Nanobody mutations against a Carnobacterium MarR family regulator

The target is a MarR family winged helix-turn-helix transcriptional regulator from Carnobacterium.

Target sequence: MSDSNWKELGENIALLHSFSRKVLAQHYLLTITTNELDILTWIFFAKGKETPIKISQDLKLKKESVSRTLKSLIEKGLVKKELNNLDERSYYLAITEKGIATLEENYIYLMKPYYYLKRSMGDDYDLFIKQVAEADKSLTHFNNGGTSE

Starting nanobody, numbered sequentially along the chain: QVQLQESGGGLVQAGGSLRLSCAASGRTDSIMLTGWFRQAPGKEREFVAAIFSLLGGTKYVDSVKGRFTISRDNSKNTVYLEMNSLKPEDTAVYYCGAIVEPPGDIYDPNNYDYWGQGTQVTVSS

A model of the two together, with the target as the first chain:
């Protein structure tokens, strides 16, 4: 690899890390942990058919971490267990009304940098998001060729 | 730009009920959250309840939980605060506020972009 290619890719890596830190700067406003928010979000979109094992597989999280996070969400009243009619020793997970309100509050805090970007970039914002989506899709093939650590 | 107008305040005896309305006009599609705050004489404006526009989630201050209900009628662009089991300590001017840009803390009145003029609620013992 030439010196210019190496230095350019290095600068791109640094730029993306800087961008990531800036969009995550609003995390101090969150009322739950990021793990709790991720799992709560997943349960909301799964429409009541999630189990701890499916969450662990779909989010690529260890079973022990999922179990601890679910216990916290249930203790906070954000998630509830619903009896699985097909297997009485297992439960489906459902978001509660309090969980929905918590989800909405935390996502409004996370929107702030993106709302600013949408306003400052104007029409270029949609193009930016489209290009990020295409890059993310391209990396799916790369990641499927190996196991993430 | 958003305009808010409260109505429904008045004098009521302890244990009674009132329903406040917050009618929104203008760019109402930009509202992310509508909140109710109250201000008693000599006190700062304090959070009472809020309703989120997207999924309809609600938040309440502990002192009103179980007694007050916030709700929304999208066809009328109106948010309601149903107040039951009223106590003398609920006496205040009630204000509705709206957030149209992602805020900081939603419990801080300084983070609300638009306000109504307020409606007086007086609860006699």
């Amino acid at each position: 690899m030439s010196d210019s290619n190496w230095k350019e890719l290095g600068e791109n890596i640094a730029l993306l890390h800087s961008f990531s830190r800036k969009v995550l700067a609003q995390h101090y406003l969150l009322t739950i942990t990021t793990n709790e928010l991720d799992i709560l979000t997943w349960i909301f979109f799964a429409k009541g058919k999630e189990t701890p094992i499916k969450i662990s597989q779909d989010l690529k999280l260890k079973k022990e971490s999922v179990s601890r996070t679910l216990k916290s969400l249930i203790e906070k009243g954000l998630v509830k267990k619903e009896l699985n009619n097909l297997d009485e020793r297992s439960y489906y997970l459902a978001i509660t009304e309090k969980g929905i309100a918590t989800l909405e509050e935390n996502y409004i805090y996370l929107m702030k940098p993106y709302y600013y970007l949408k306003r400052s970039m104007g029409d270029d914002y949609d193009l930016f998001i489209k290009q990020v989506a295409e890059a993310d899709k391209s990396l799916t093939h790369f990641n499927n060729g190996g196991t993430s650590e | 730009q958003v305009q808010l107008q409260e109505s429904g305040g008045g004098l009521v005896q302890a244990g009674g009920s009132l329903r406040l309305s917050c009618a929104a006009s203008g760019r109402t599609d930009s509202i992310m959250l509508t909140g109710w705050f109250r201000q008693a004489p000599g006190k700062e404006r304090e959070f009472v309840a809020a309703i989120f526009s997207l999924l309809g989630g609600t938040k309440y201050v502990d002192s009103v939980k179980g007694r007050f209900t916030i709700s929304r009628d999208n066809s009328k662009n109106t948010v309601y605060l149903e107040m039951n089991s009223l106590k003398p300590e609920d006496t205040a001017v009630y204000y509705c506020g709206a957030i149209v840009e992602p805020p900081g803390d939603i419990y801080d009145p300084n983070n609300y972009d638009y306000w109504g003029q307020g409606t007086q609620v007086t609860v006699s013992s």

All structures and changes in binding described here are a computational model's predictions, not experimental observations.

The first mutant changes the nanobody's tyrosine 107 to asparagine, and predicted affinity falls. Tyr107, in CDR3, lies against the target's Glu105 and hydrogen-bonds to it. The mutant cannot be placed reliably, but asparagine is probably too short to supply the same bond and surface. The starting design remains the current lead.

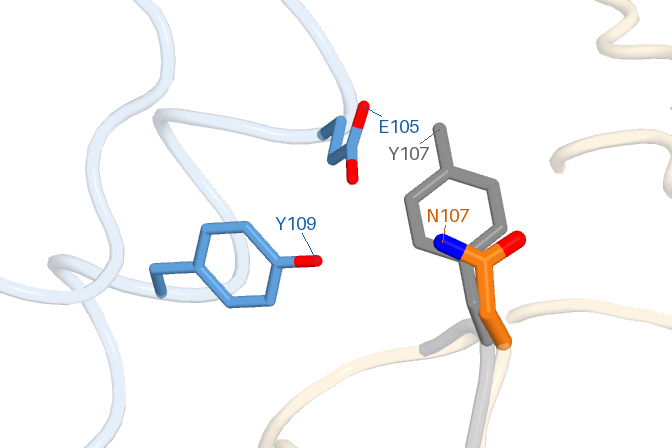
Tyrosine 107 to asparagine near the target's Glu105 and Tyr109, with the old side chain gray, the new one orange and target residues blue. Dashes in these pictures mark polar contacts in a single prediction; the discussion ignores those that don't recur across predictions.

Changing glycine 56 to alanine, proline 103 to phenylalanine and glycine 104 to threonine together makes predicted affinity fall sharply. In the current lead, Pro103 rests on the target's Ile108, while Gly56 in CDR2 and Gly104 in CDR3 only graze the target. No dependable pose emerges. Replacing two glycines and a proline could reshape both loops, though the blame cannot be divided.

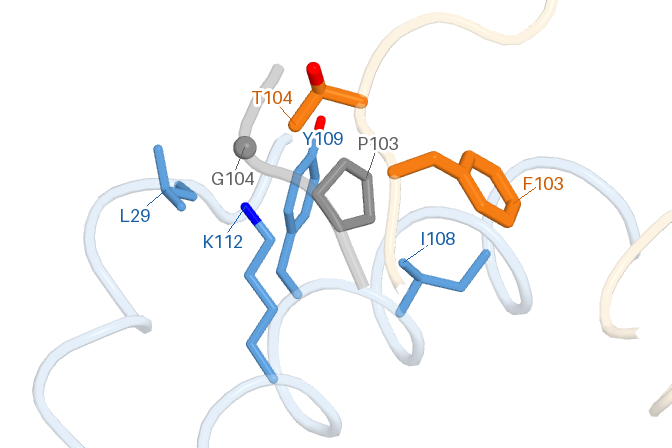
Proline 103 to phenylalanine and glycine 104 to threonine, with the target's Leu29, Ile108, Tyr109 and Lys112.

With phenylalanine 52 to tryptophan, predicted affinity falls steeply. Phe52 in CDR2 sits against the target's Glu104, Glu105 and Ile108, neighbors on one helix. The mutant's position is uncertain, but the likely trouble is that the larger indole does not fit where a phenyl ring does.

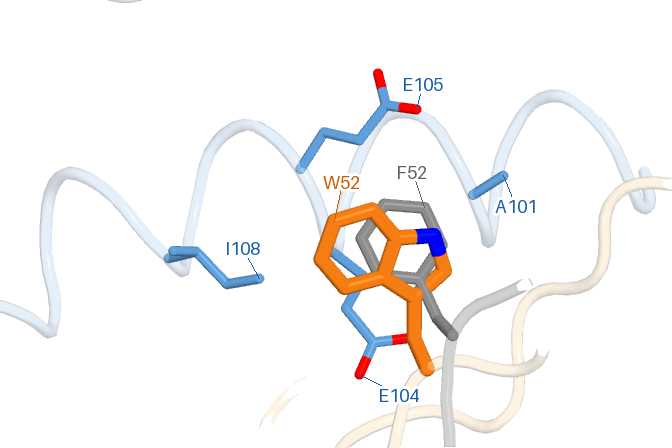
Phenylalanine 52 to tryptophan, with the target's Ala101, Glu104, Glu105 and Ile108.

The next mutant combines glycine 57 to valine, glycine 104 to serine and isoleucine 106 to valine. Predicted affinity falls a long way. Two of these residues make backbone hydrogen bonds, Gly57 to the target's Glu104 and Ile106 to its Tyr109, and Ile106 also leans on the target's Glu105 and Tyr109. A branched residue at 57 might strain the backbone and a shorter one at 106 might leave a gap, but there is no trustworthy model to check either idea.

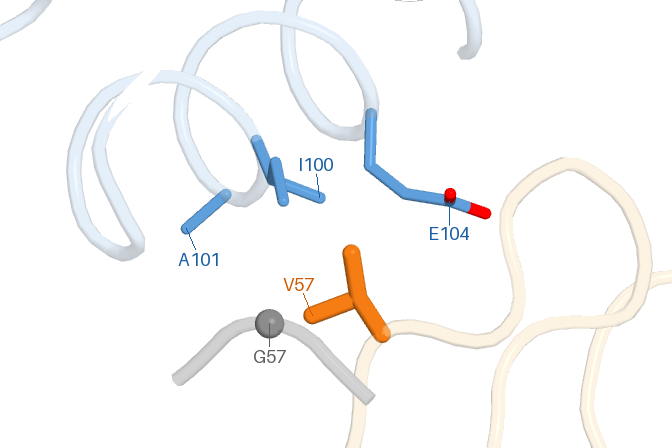
Glycine 57 to valine, with the target's Ile100, Ala101 and Glu104.

Proline 102 to tyrosine brings a large fall in predicted affinity. Pro102 in CDR3 nestles against the target's Met111, Lys112 and Tyr115. Tyrosine is much bulkier and gives up proline's hold on the backbone, and either could be why the mutant finds no convincing placement.

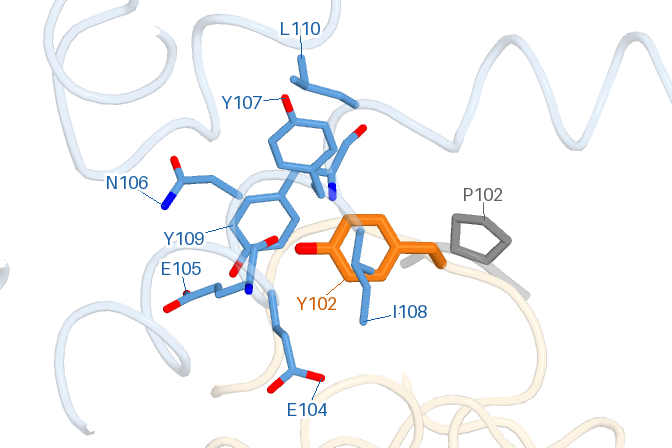
Proline 102 to tyrosine, laid onto the earlier design's pose, with the target's stretch from Glu104 to Leu110.

When the nanobody's aspartate 105 is changed to serine, predicted affinity rises. Both side chains merely brush the target's Tyr109, so the local contacts explain little. The difference appears nearby, where the nanobody's Pro103 now rests on that tyrosine as well as on the target's Ile108. Perhaps a small, neutral residue lets CDR3 settle closer to the helix. This mutant becomes the current lead.

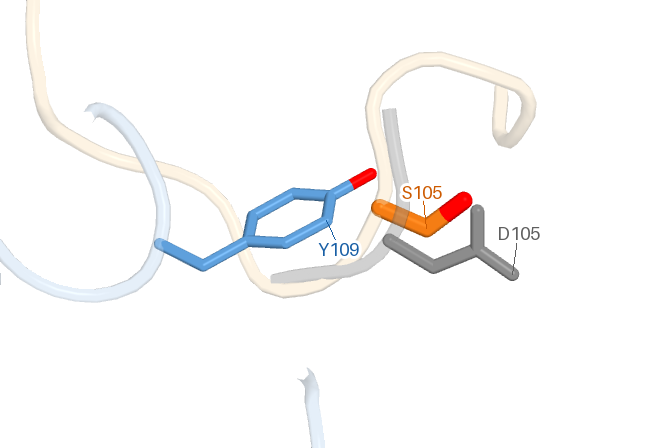
Aspartate 105 to serine, beside the target's Tyr109.

On the Ser105 background, tyrosine 107 to asparagine makes predicted affinity fall heavily. Tyr107 still provides its hydrogen bond and packing to the target's Glu105 in the current lead, and the mutant again lacks a reliable pose. Losses on two backgrounds suggest that the tyrosine's reach and ring matter.

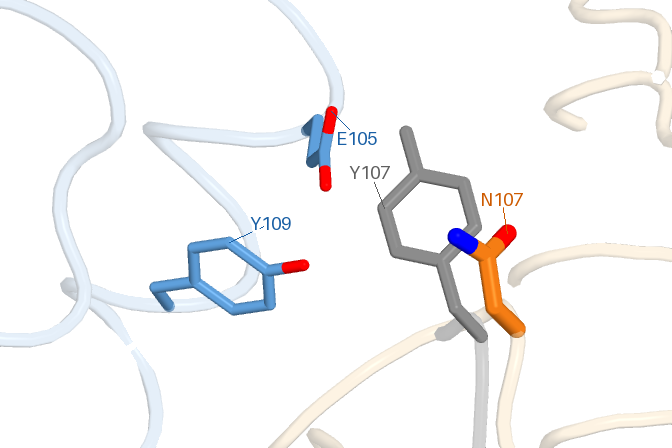
Tyrosine 107 to asparagine in the Ser105 design, with the target's Glu105 and Tyr109.

Methionine 32 to valine, proline 103 to glutamine and glycine 104 to arginine go in together, and predicted affinity falls far below the current lead's. Met32 in CDR1 lies on the target's Tyr115, Pro103 covers its Ile108 and Tyr109, and Gly104 skims its Leu29, Tyr109 and Lys112. The mutant's geometry is unresolved. Lost nonpolar packing could contribute, as could a positive charge beside Lys112, but neither is tested separately.

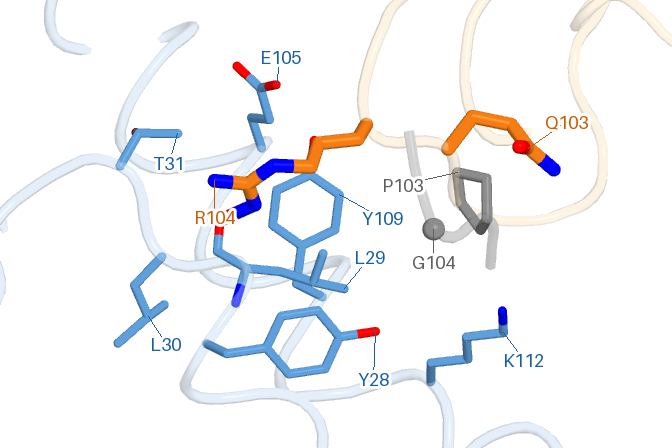
Proline 103 to glutamine and glycine 104 to arginine, with target residues including Leu29, Tyr109 and Lys112.

For methionine 32 to phenylalanine alone, the fall in predicted affinity is large. Pairing a ring with the target's Tyr115 sounds reasonable, yet no credible complex results. Methionine can bend to follow that tyrosine's surface, which rigid phenylalanine, like short valine, may be unable to do.

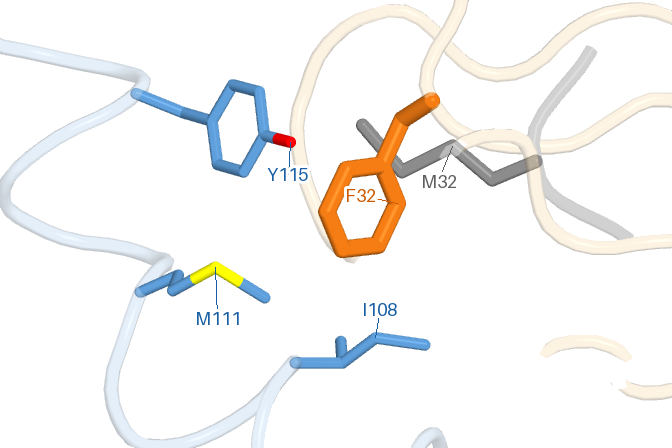
Methionine 32 to phenylalanine, with the target's Ile108, Met111 and Tyr115.

Isoleucine 106 to glutamine sends predicted affinity sharply down. Glutamine could in principle keep the backbone hydrogen bond to the target's Tyr109, but its polar side chain is a poor substitute for isoleucine against that ring and the target's Glu105. With the pose uncertain, lost packing is only the likely explanation.

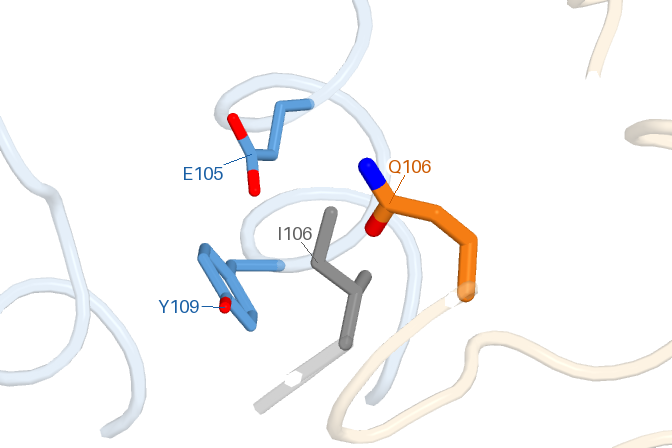
Isoleucine 106 to glutamine, with the target's Glu105 and Tyr109.

A CDR2 mutant carries leucine 55 to methionine, glycine 56 to serine and threonine 58 to lysine, and predicted affinity is essentially unchanged. Met55 keeps leucine's packing on the target's Phe44 and Glu104 and the backbone bond to Glu104, but loses its Ile100. Positions 56 and 58 still only skirt the target's Glu104 and Ala101, respectively. This edge appears tolerant, but the mutations are not carried forward.

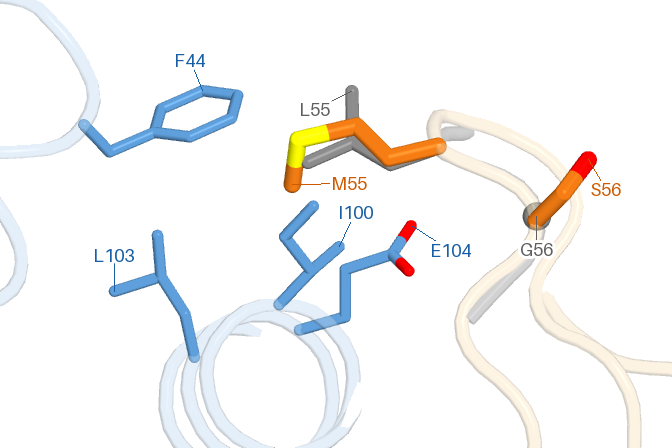
Leucine 55 to methionine and glycine 56 to serine, with the target's Phe44, Ile100, Leu103 and Glu104.

Glycine 56 to arginine lowers predicted affinity. Although the target's Glu104 is close, arginine forms no salt bridge and makes only the glancing contact that glycine did. Over in CDR3, Pro103 loses its packing on the target's Tyr109. The long side chain may shift the nanobody a little, though the contacts do not show how.

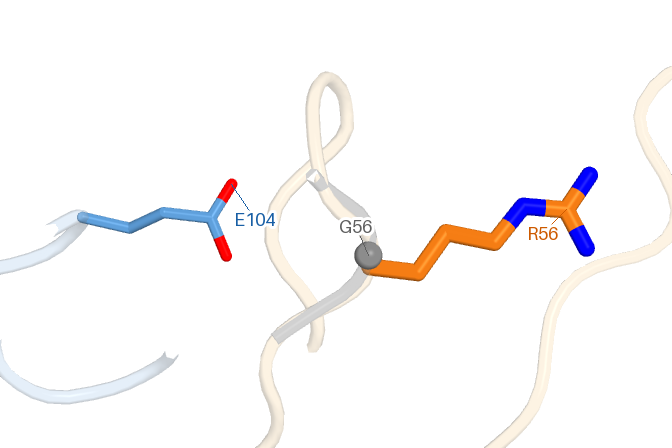
Glycine 56 to arginine, beside the target's Glu104.

With the nanobody's glutamate 101 to phenylalanine, glycine 104 to aspartate and asparagine 111 to glutamate, predicted affinity rises. Position 101 trades a salt bridge with the target's Arg119 for packing on its Tyr115. Where Gly104 made only light contact, Asp104 hydrogen-bonds to the target's Gln26, lies against its Leu29 and forms a salt bridge with its Lys112. Position 111 has no steady contact before or after. The aspartate and the phenylalanine both look useful, but neither is isolated, and all three mutations pass into the current lead.

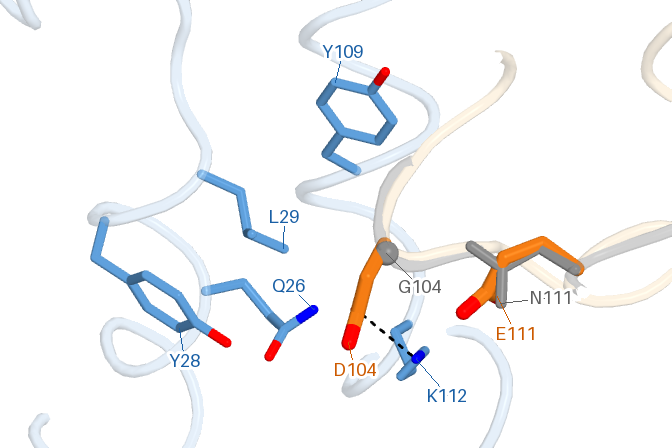
Glycine 104 to aspartate and asparagine 111 to glutamate, with the target's Gln26, Tyr28, Leu29, Tyr109 and Lys112.

Combining phenylalanine 52 to arginine, lysine 59 to histidine and valine 100 to arginine produces a steep fall in predicted affinity. In the current lead, Lys59 in CDR2 lies along the target's Ala101 and forms a salt bridge with its Glu105, while Val100 scarcely reaches its Tyr115. The mutant has no dependable pose. Histidine is shorter and mostly neutral, so it probably cannot keep that bridge, and arginine may fit poorly where Phe52 meets the target's Ile108.

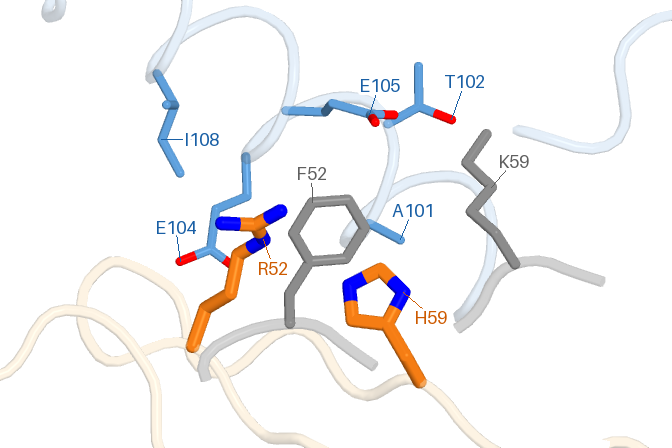
Phenylalanine 52 to arginine and lysine 59 to histidine, with the target's Ala101, Thr102, Glu104, Glu105 and Ile108.

Phenylalanine 52 to lysine, valine 100 to leucine and isoleucine 106 to leucine together make predicted affinity fall greatly. Lysine removes the ring lying between the target's two glutamates and Ile108, and leucine alters the shape presented to its Tyr109. The mutant cannot be positioned with any assurance, and the individual effects are unknown. The current lead stands.

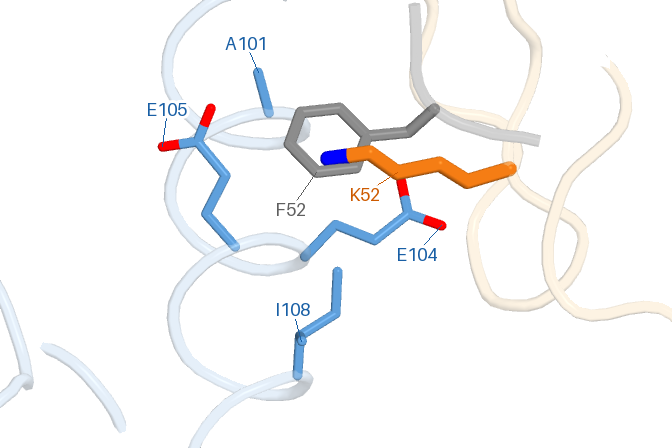
Phenylalanine 52 to lysine, with the target's Ala101, Glu104, Glu105 and Ile108.

The best design overall carries glutamate 101 to phenylalanine, glycine 104 to aspartate, aspartate 105 to serine and asparagine 111 to glutamate. Its predicted affinity is far above the starting design's, and its modelled interface is moderately confident.

Final sequence: QVQLQESGGGLVQAGGSLRLSCAASGRTDSIMLTGWFRQAPGKEREFVAAIFSLLGGTKYVDSVKGRFTISRDNSKNTVYLEMNSLKPEDTAVYYCGAIVFPPDSIYDPNEYDYWGQGTQVTVSS

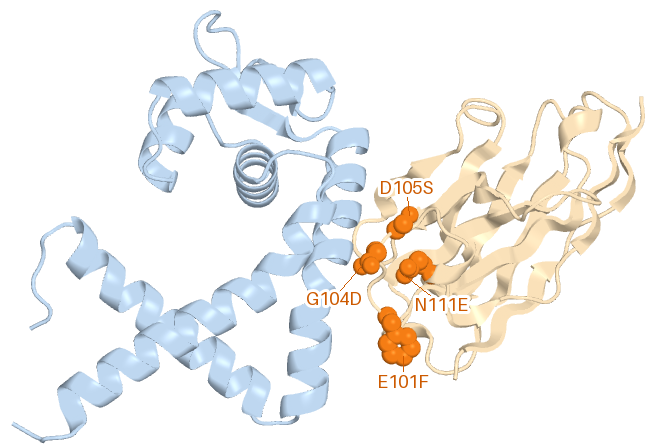
The final complex, with the target pale blue, the nanobody pale orange and side chains that differ from the start as orange spheres.

The predictions favor a binder that closely follows the target's helical surface from Ile100 to Tyr115. On the nanobody, that means Phe52, Pro102, Pro103 and Ile106 as snug nonpolar contacts, with flexible Met32 and aromatic Phe101 on the target's Tyr115. Lys59 and Tyr107 supply a positive charge and a hydrogen bond for the target's Glu105. Its Glu104 is held by the backbone of the nanobody's residues 55 and 57, with leucine or methionine at 55 covering the target's Phe44. The nanobody's position 105 does better as serine than aspartate, whereas aspartate at 104 appears to suit the target's Gln26 and Lys112, although it and Phe101 are tested only in combination.

The predictions argue against bulkier rings at nanobody positions 32, 52 and 102, and against polar amides at 106 and 107. They also give no support to adding positive charge simply because target glutamates are near, as arginine at 56 shows.